# Sequence changes in a minibinder against a winged helix-turn-helix regulator

The target is a winged helix-turn-helix transcriptional regulator from Micrococcales.

Target sequence: MPLSAARSSTGGATTASLELPTATLTHTAAVARLGYALSDHTRTRILLALREAPACPSDLAGALGVSRQVMSNQLSCLRGCGLVESVREGRRTWYRLADDSLAPALDQLLTLTLAVDPNCCGPECTCS

Starting binder sequence: SEYGELMEMILKYAKKFSEELKEEAKELIEKIDKMESKKVKDEYFDILDEIKINGKNPSKKFIEEILKDLKELLEEN

Backbone model:
């Protein structure tokens, strides 16, 4: 009886199709980068505000109740991550989401209903 | 101050081109920084944020455009 007779079953092909490494690695890295940005409540609130409309840094700081310095730093981080972009309109700087796909993606995230263990997976979580 | 980092960036970049440009920038910034209007401070902040966009090597024209915007803000107020 040949050793590979069972391997010629469809199980081997199924396993191979689960390995889409090039596309999976690219999407994993992109999603992880977005996840890093969304791990901060202020950065998340900024992205959600820009999902609705472009805005100036001063308007965002006022709307979110954060200092101008905090807003400047967070926008710089989001721009460096490629999630927002800036344009000049008149003499003021305006920000918007950097990619047309971001607003629909955020829309879908807002539909989530999570059953959360209050003792895990929060800012004070000690899951290790 | 809450604008200190942005103010320092503008002065640093202006100095790369000339001490005269740095002094022009400094005078504008000091005049605006003394104003108490929230609207002026918000517009000032929105103008200055542009310096963070240009990265590490802004052109002289870019710095001059920022200074022009600050002059216009002063003239309107």
């Amino acid at each position: 009886m040949p050793l590979s007779a069972a391997r010629s079953s469809t199980g081997g092909a199924t396993t191979a199709s689960l390995e889409l490494p090039t596309a999976t690695l690219t999407h994993t890295a992109a999603v992880a980068r977005l996840g890093y940005a969304l791990s901060d409540h202020t950065r998340t609130r900024i992205l959600l505000a820009l999902r609705e409309a472009p805005a100036c840094p001063s308007d965002l700081a006022g709307a979110l109740g954060v200092s101008r310095q905090v807003m400047s730093n967070q926008l710089s981080c989001l721009r460096g991550c490629g999630l927002v972009e800036s344009v000049r309109e008149g003499r003021r700087t305006w920000y918007r989401l950097a990619d047309d796909s971001l607003a629909p993606a955020l829309d879908q995230l807002l539909t989530l209903t999570l059953a959360v263990d209050p003792n895990c997976c929060g800012p004070e979580c000690t899951c290790s | 101050s809450e604008y200190g980092e942005l103010m320092e960036m503008i002065l640093k970049y202006a100095k790369k081109f000339s001490e005269e440009l740095k002094e022009e920038a400094k005078e504008l910034i000091e005049k605006i920084d003394k104003m108490e209007s929230k609207k002026v401070k918000d517009e000032y902040f929105d103008i200055l944020d542009e310096i963070k966009i240009n990265g590490k090597n802004p052109s002289k024209k870019f710095i001059e455009e920022i200074l022009k915007d600050l002059k216009e803000l002063l003239e309107e107020n």

All structures and binding outcomes here are predictions drawn from a modeled interface, not measurements.

## Helix 3 near target P57

Round 1 changes F to H at position 45 of the binder and comes out far behind in the prediction. F45 rests against target P57, S58, R68 and S72, whereas the histidine variant has no reliably modeled placement. This patch probably favors a larger, less polar ring.

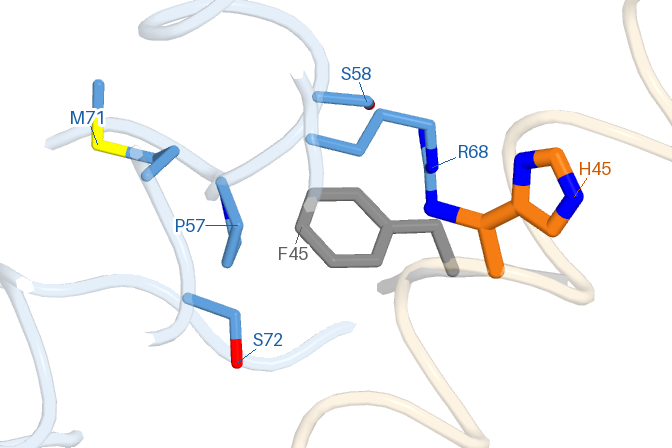
F to H at position 45, with the old side chain in gray, the new one in orange, and target P57, S58, R68, M71 and S72 in blue. The close-ups each come from a single predicted structure, whose polar contacts are dashed; the discussion ignores those that don't recur across predictions.

In round 2, D to F at position 49 is predicted to diminish binding. Binder D49 lies against target P57 and Y95 and hydrogen bonds to the tyrosine. Phenylalanine adds bulk and cannot make that bond, which may be why the binder's position becomes uncertain.

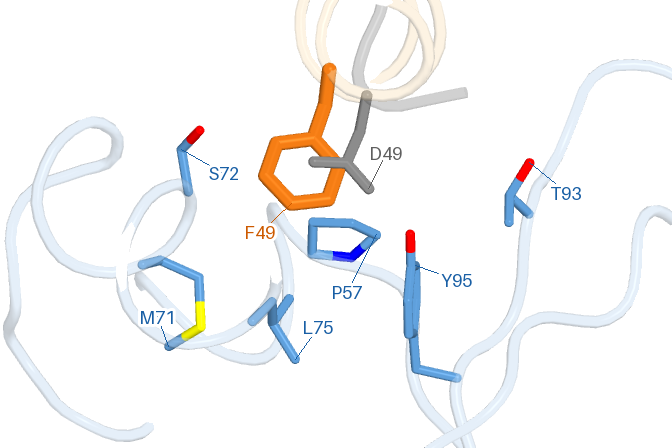
D to F at position 49, with target P57, T93 and Y95 among the residues shown.

## The flanking helices and target R88 and R91

Round 3, E to V at position 76, has a strongly negative predicted effect. Binder E76, on helix 4, forms a salt bridge with target R91. Valine has no charge to offer the arginine, and no dependable complex emerges, suggesting that the pairing helps orient the binder.

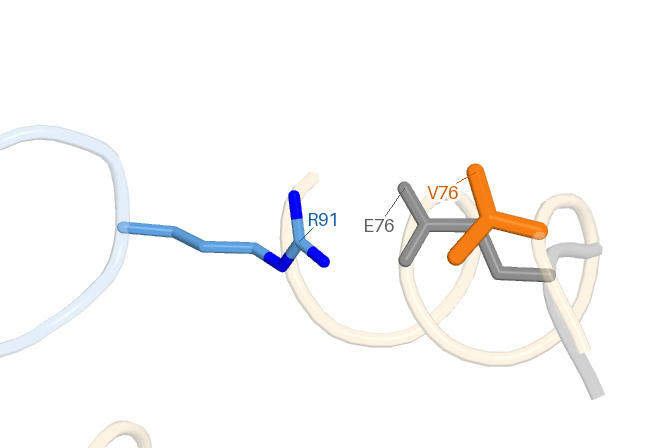
E to V at position 76, beside target R91.

Round 4 changes L to I at position 6 and leaves predicted binding about level. On helix 1, the leucine only grazes target S72, and the isoleucine grazes Q69 and S72. Neither engages the target much, and the parent sequence keeps L6.

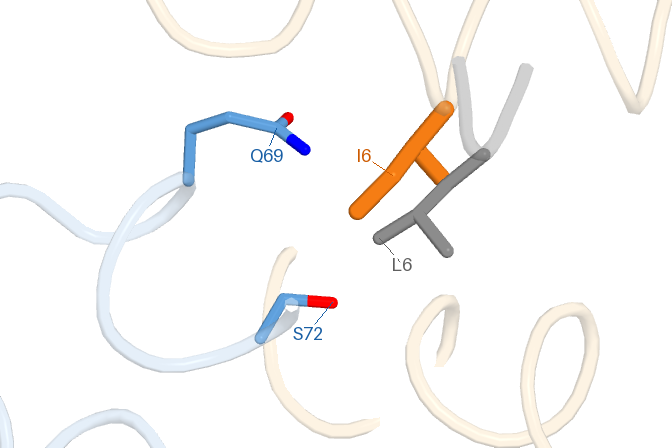
L to I at position 6, near target Q69 and S72.

With E to S at position 50, the round 5 variant is predicted to bind much more tightly. Serine gives up the glutamate's packing and salt bridge with target R88 but keeps the backbone hydrogen bond to target T93. Elsewhere, binder E43 gains a salt bridge with target R92, binder D49 settles against T93, and binder K52 bonds to the backbone of target S72.

Binder E65 and D69 already pair with R88, so a small, neutral residue may relieve crowding among the acids and let helix 3 seat better. This variant becomes the parent sequence.

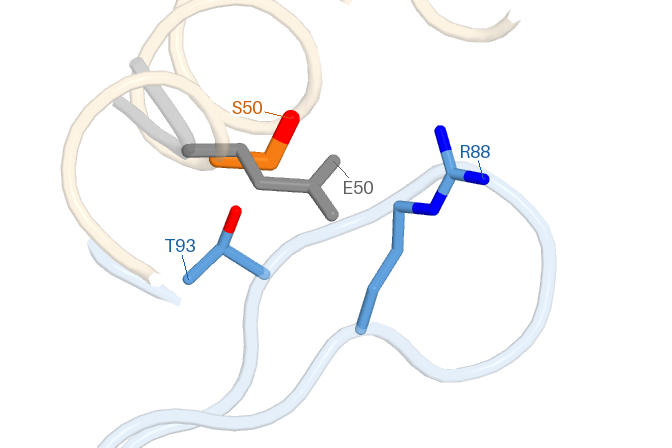
E to S at position 50, with target R88 and T93.

Round 6 changes I to V at position 10 and comes out ahead in the prediction. Neither side chain makes lasting contact with the target from this helix 1 site, so the contacts do not explain the gain. V10 joins S50 in the parent sequence.

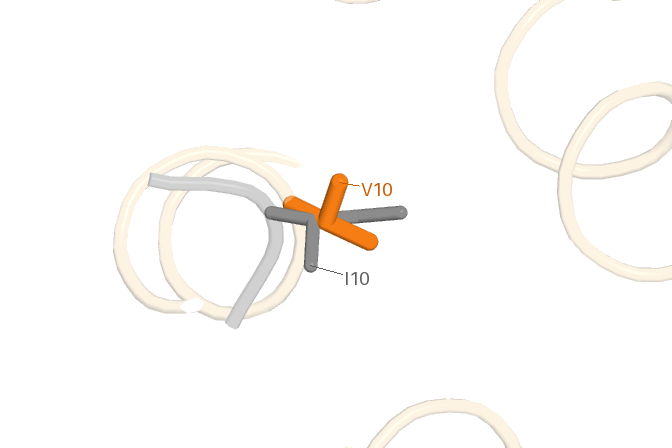
I to V at position 10, with no target residue close enough to draw.

In round 7, L to D at position 73 is predicted to diminish binding sharply. The leucine, on helix 4, only brushes target R91. Aspartate forms a salt bridge with that arginine, but binder E43 loses its own. The change may simply trade one pairing for another while removing a hydrophobic residue that supports the fold.

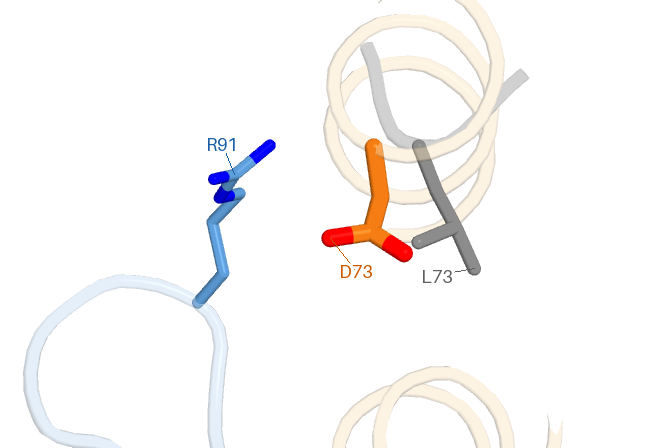
L to D at position 73, beside target R91.

## The central face of helix 3

Round 8, D to A at position 49, falls behind in the prediction. The aspartate's packing against target P57, T93 and Y95 and its hydrogen bond to Y95 give way to a glancing contact with target S72. Binder I53 gains a backbone hydrogen bond to target R79, while binder F62 leaves target R88. Together with round 2, this suggests that aspartate's size and polarity suit the site.

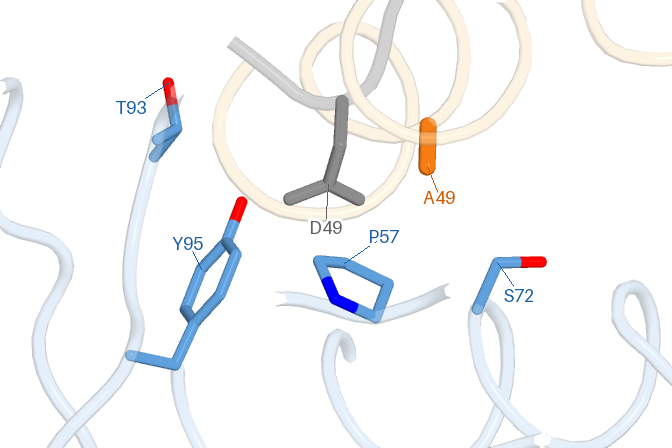
D to A at position 49, with target P57, S72, T93 and Y95.

Round 9 changes F to Y at position 45, and the variant is predicted to bind far more weakly. The ring still meets target P57, S58, R68 and S72 and adds hydrogen bonds to the R68 and S72 backbones, but no longer reaches target M71. Binder E2 and Y3 gain contacts with R68, E2 loses its backbone bond to target Q69, and binder D46 replaces E43 in the salt bridge with target R92. As with histidine, a more polar ring seems to fit poorly, even when it finds bonding partners.

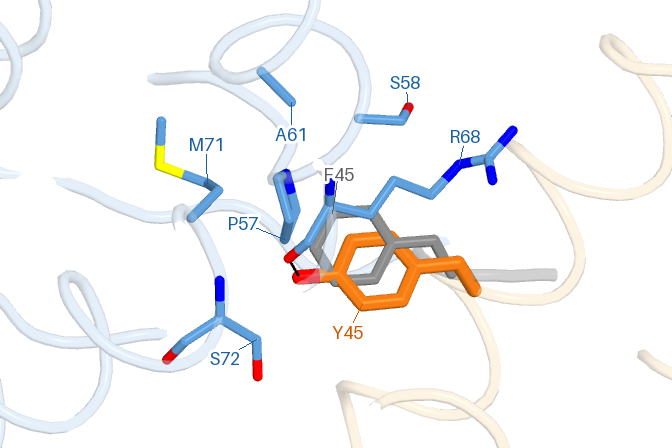
F to Y at position 45, with target P57, S58, A61, R68, M71 and S72.

For round 10, D to E at position 46, the predicted effect is strongly negative. Binder D46 nestles against target C56, S58 and R92, hydrogen bonds to the S58 side chain and backbone, and bonds to target T93 through its own backbone. The glutamate variant cannot be placed with confidence. Since the charge is unchanged, the extra methylene probably pushes the carboxylate out of this network.

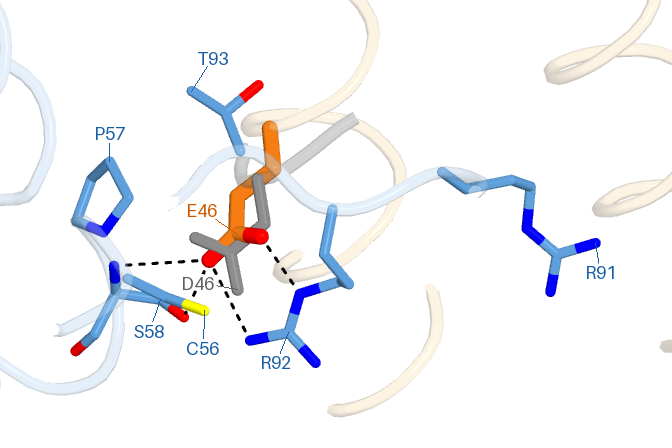
D to E at position 46, with target C56, P57, S58, R91, R92 and T93.

## Helix 4 and the binder's N-terminus

Round 11 changes E to W at position 65 and lands far behind in the prediction. Binder E65 holds target R88 through a salt bridge and a backbone hydrogen bond. With tryptophan the modeled complex is unreliable, plausibly because a bulky neutral ring replaces a charge partner of the arginine.

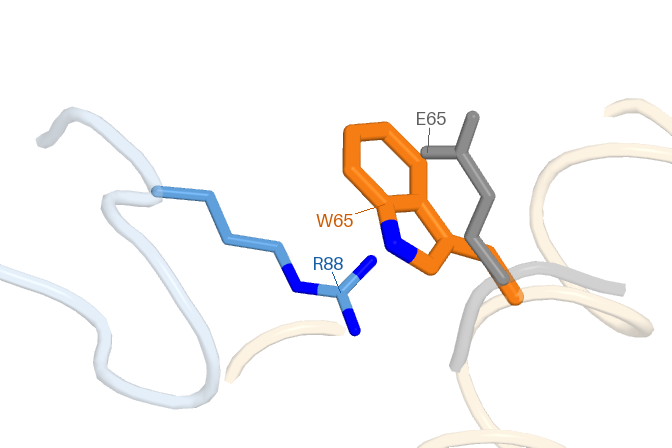
E to W at position 65, beside target R88.

In round 12, I to T at position 66 is predicted to weaken binding greatly. Threonine turns a faint contact with target R88 into a hydrogen bond. Binder K52 gains a bond to target N73, and binder D46 again takes over the salt bridge with target R92 from E43. However, binder E2 loses its backbone bond to target Q69, and binder F45 parts from target M71. The isoleucine may support helix packing that keeps those distant contacts aligned.

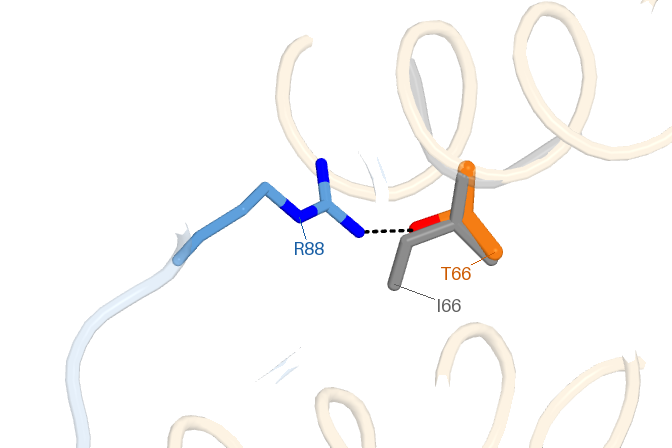
I to T at position 66, beside target R88.

Round 13, E to T at position 2, has a large negative effect on predicted binding. In the binder's N-terminal loop, E2 forms a salt bridge with target R68 and a backbone-to-backbone hydrogen bond with target Q69. The shorter, uncharged threonine yields no well-defined binding mode, suggesting that the acid helps tether this end.

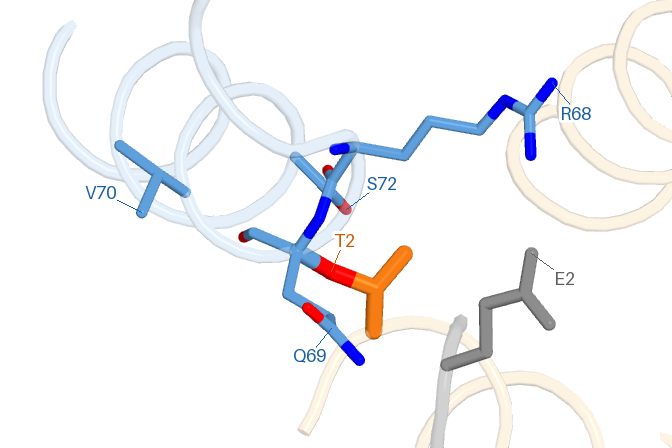
E to T at position 2, with the old binder laid onto the new pose near target R68, Q69, V70 and S72.

## Along the length of helix 3

Round 14 changes Y to F at position 44 and is predicted to boost binding. Neither ring contacts the target steadily, so the contacts offer no explanation, although losing the hydroxyl might improve the binder's own packing. The parent sequence now carries V10, F44 and S50.

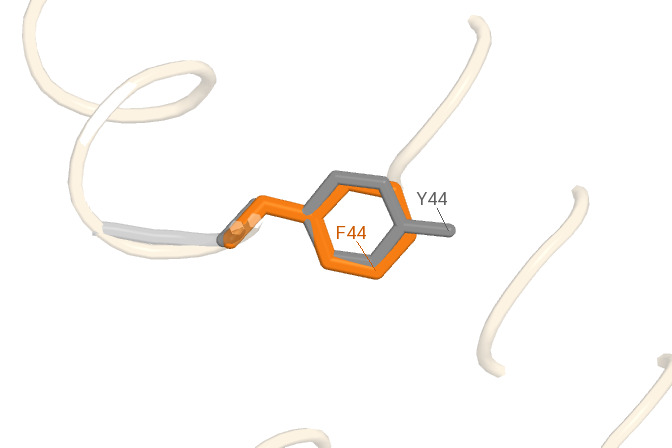
Y to F at position 44, with no target residue near enough to show.

With I to V at position 47, round 15 comes out far behind in the prediction. Both side chains lie against target R91, but binder K52 loses its hydrogen bond to target S76, and binder E65 loses its backbone bond to target R88. Removing a methyl group may be enough to shift how the helix sits.

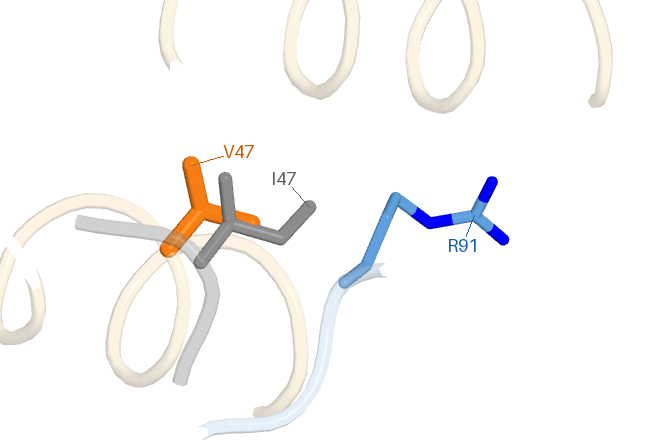
I to V at position 47, beside target R91.

Round 16, K to H at position 52, makes little difference to predicted binding. Lysine hydrogen bonds to target S76 and the S72 backbone, whereas histidine leans on target R79 and bonds to it. The two arrangements appear roughly equivalent, and the parent sequence retains K52.

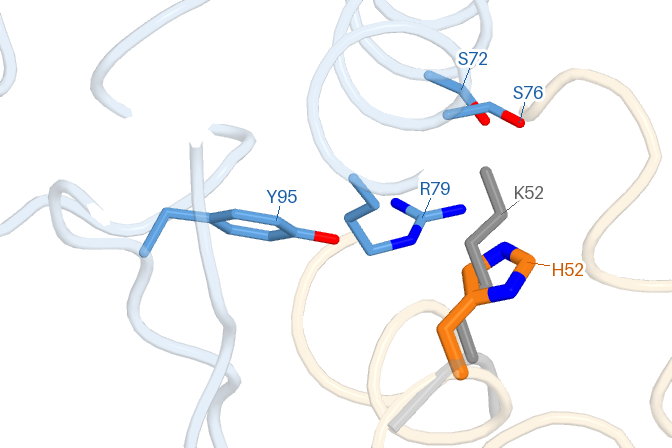
K to H at position 52, with target S72, S76, R79 and Y95.

In round 17, F to D at position 45 is predicted to diminish binding severely. The phenyl ring covers target P57, S58, R68, M71 and S72, while the aspartate variant finds no convincing placement. Even with R68 nearby, a negative charge appears to be no substitute for nonpolar surface.

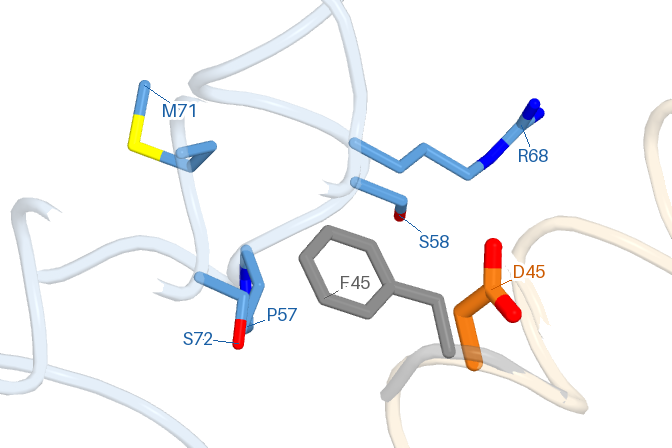
F to D at position 45, with target P57, S58, R68, M71 and S72.

Round 18 changes K to W at position 41, giving a variant predicted to bind much more weakly. The lysine lies along target R68, but tryptophan keeps no stable target contact. Also lost are binder F45's contact with target M71, binder K52's bond to target S76 and binder E65's backbone bond to target R88. The rigid ring may fit poorly where a flexible chain can adapt.

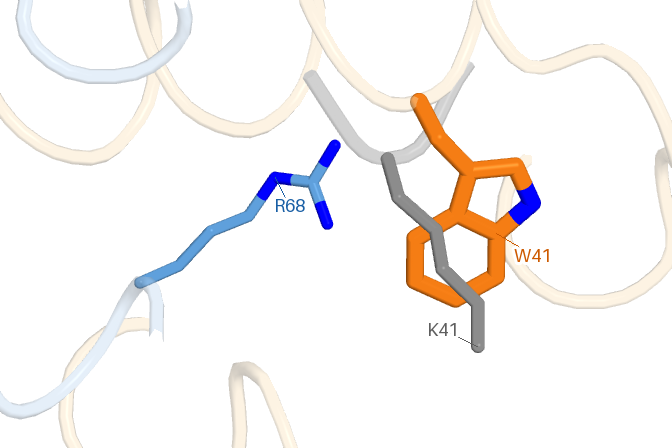
K to W at position 41, beside target R68.

## The whole interface

The best design combines I to V at position 10, Y to F at position 44 and E to S at position 50. It is predicted to bind far more tightly than the starting binder, and its interface is modeled with confidence.

Final binder sequence: SEYGELMEMVLKYAKKFSEELKEEAKELIEKIDKMESKKVKDEFFDILDSIKINGKNPSKKFIEEILKDLKELLEEN

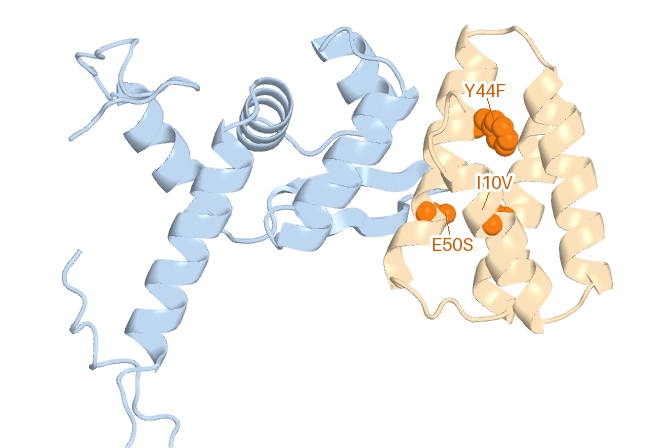
The final complex, with the target in pale blue, the binder in pale orange and the side chains that differ from the start as orange spheres.

The predictions favor an interface centered on binder helix 3. Position 45 prefers a nonpolar phenyl ring against target P57 and M71. Positions 46 and 49 prefer aspartates that hydrogen bond to target S58 and Y95, respectively, and position 47 prefers isoleucine to valine against target R91. Around this center, acids at binder positions 2, 65 and 76 are favored as partners for target R68, R88 and R91, as is a flexible K41 beside R68. Position 50 does better with a small, neutral serine than with another acid near R88. Away from the target, V10 and F44 are favored, while positions 6 and 52 tolerate the alternatives tried.

The predictions argue against adding polarity at position 45, lengthening D46, making position 49 nonpolar, removing the acids at positions 2, 65 and 76, or making binder I66 or L73 polar. In these models, a new hydrogen bond or salt bridge is a poor trade when it costs hydrophobic packing or unsettles contacts elsewhere.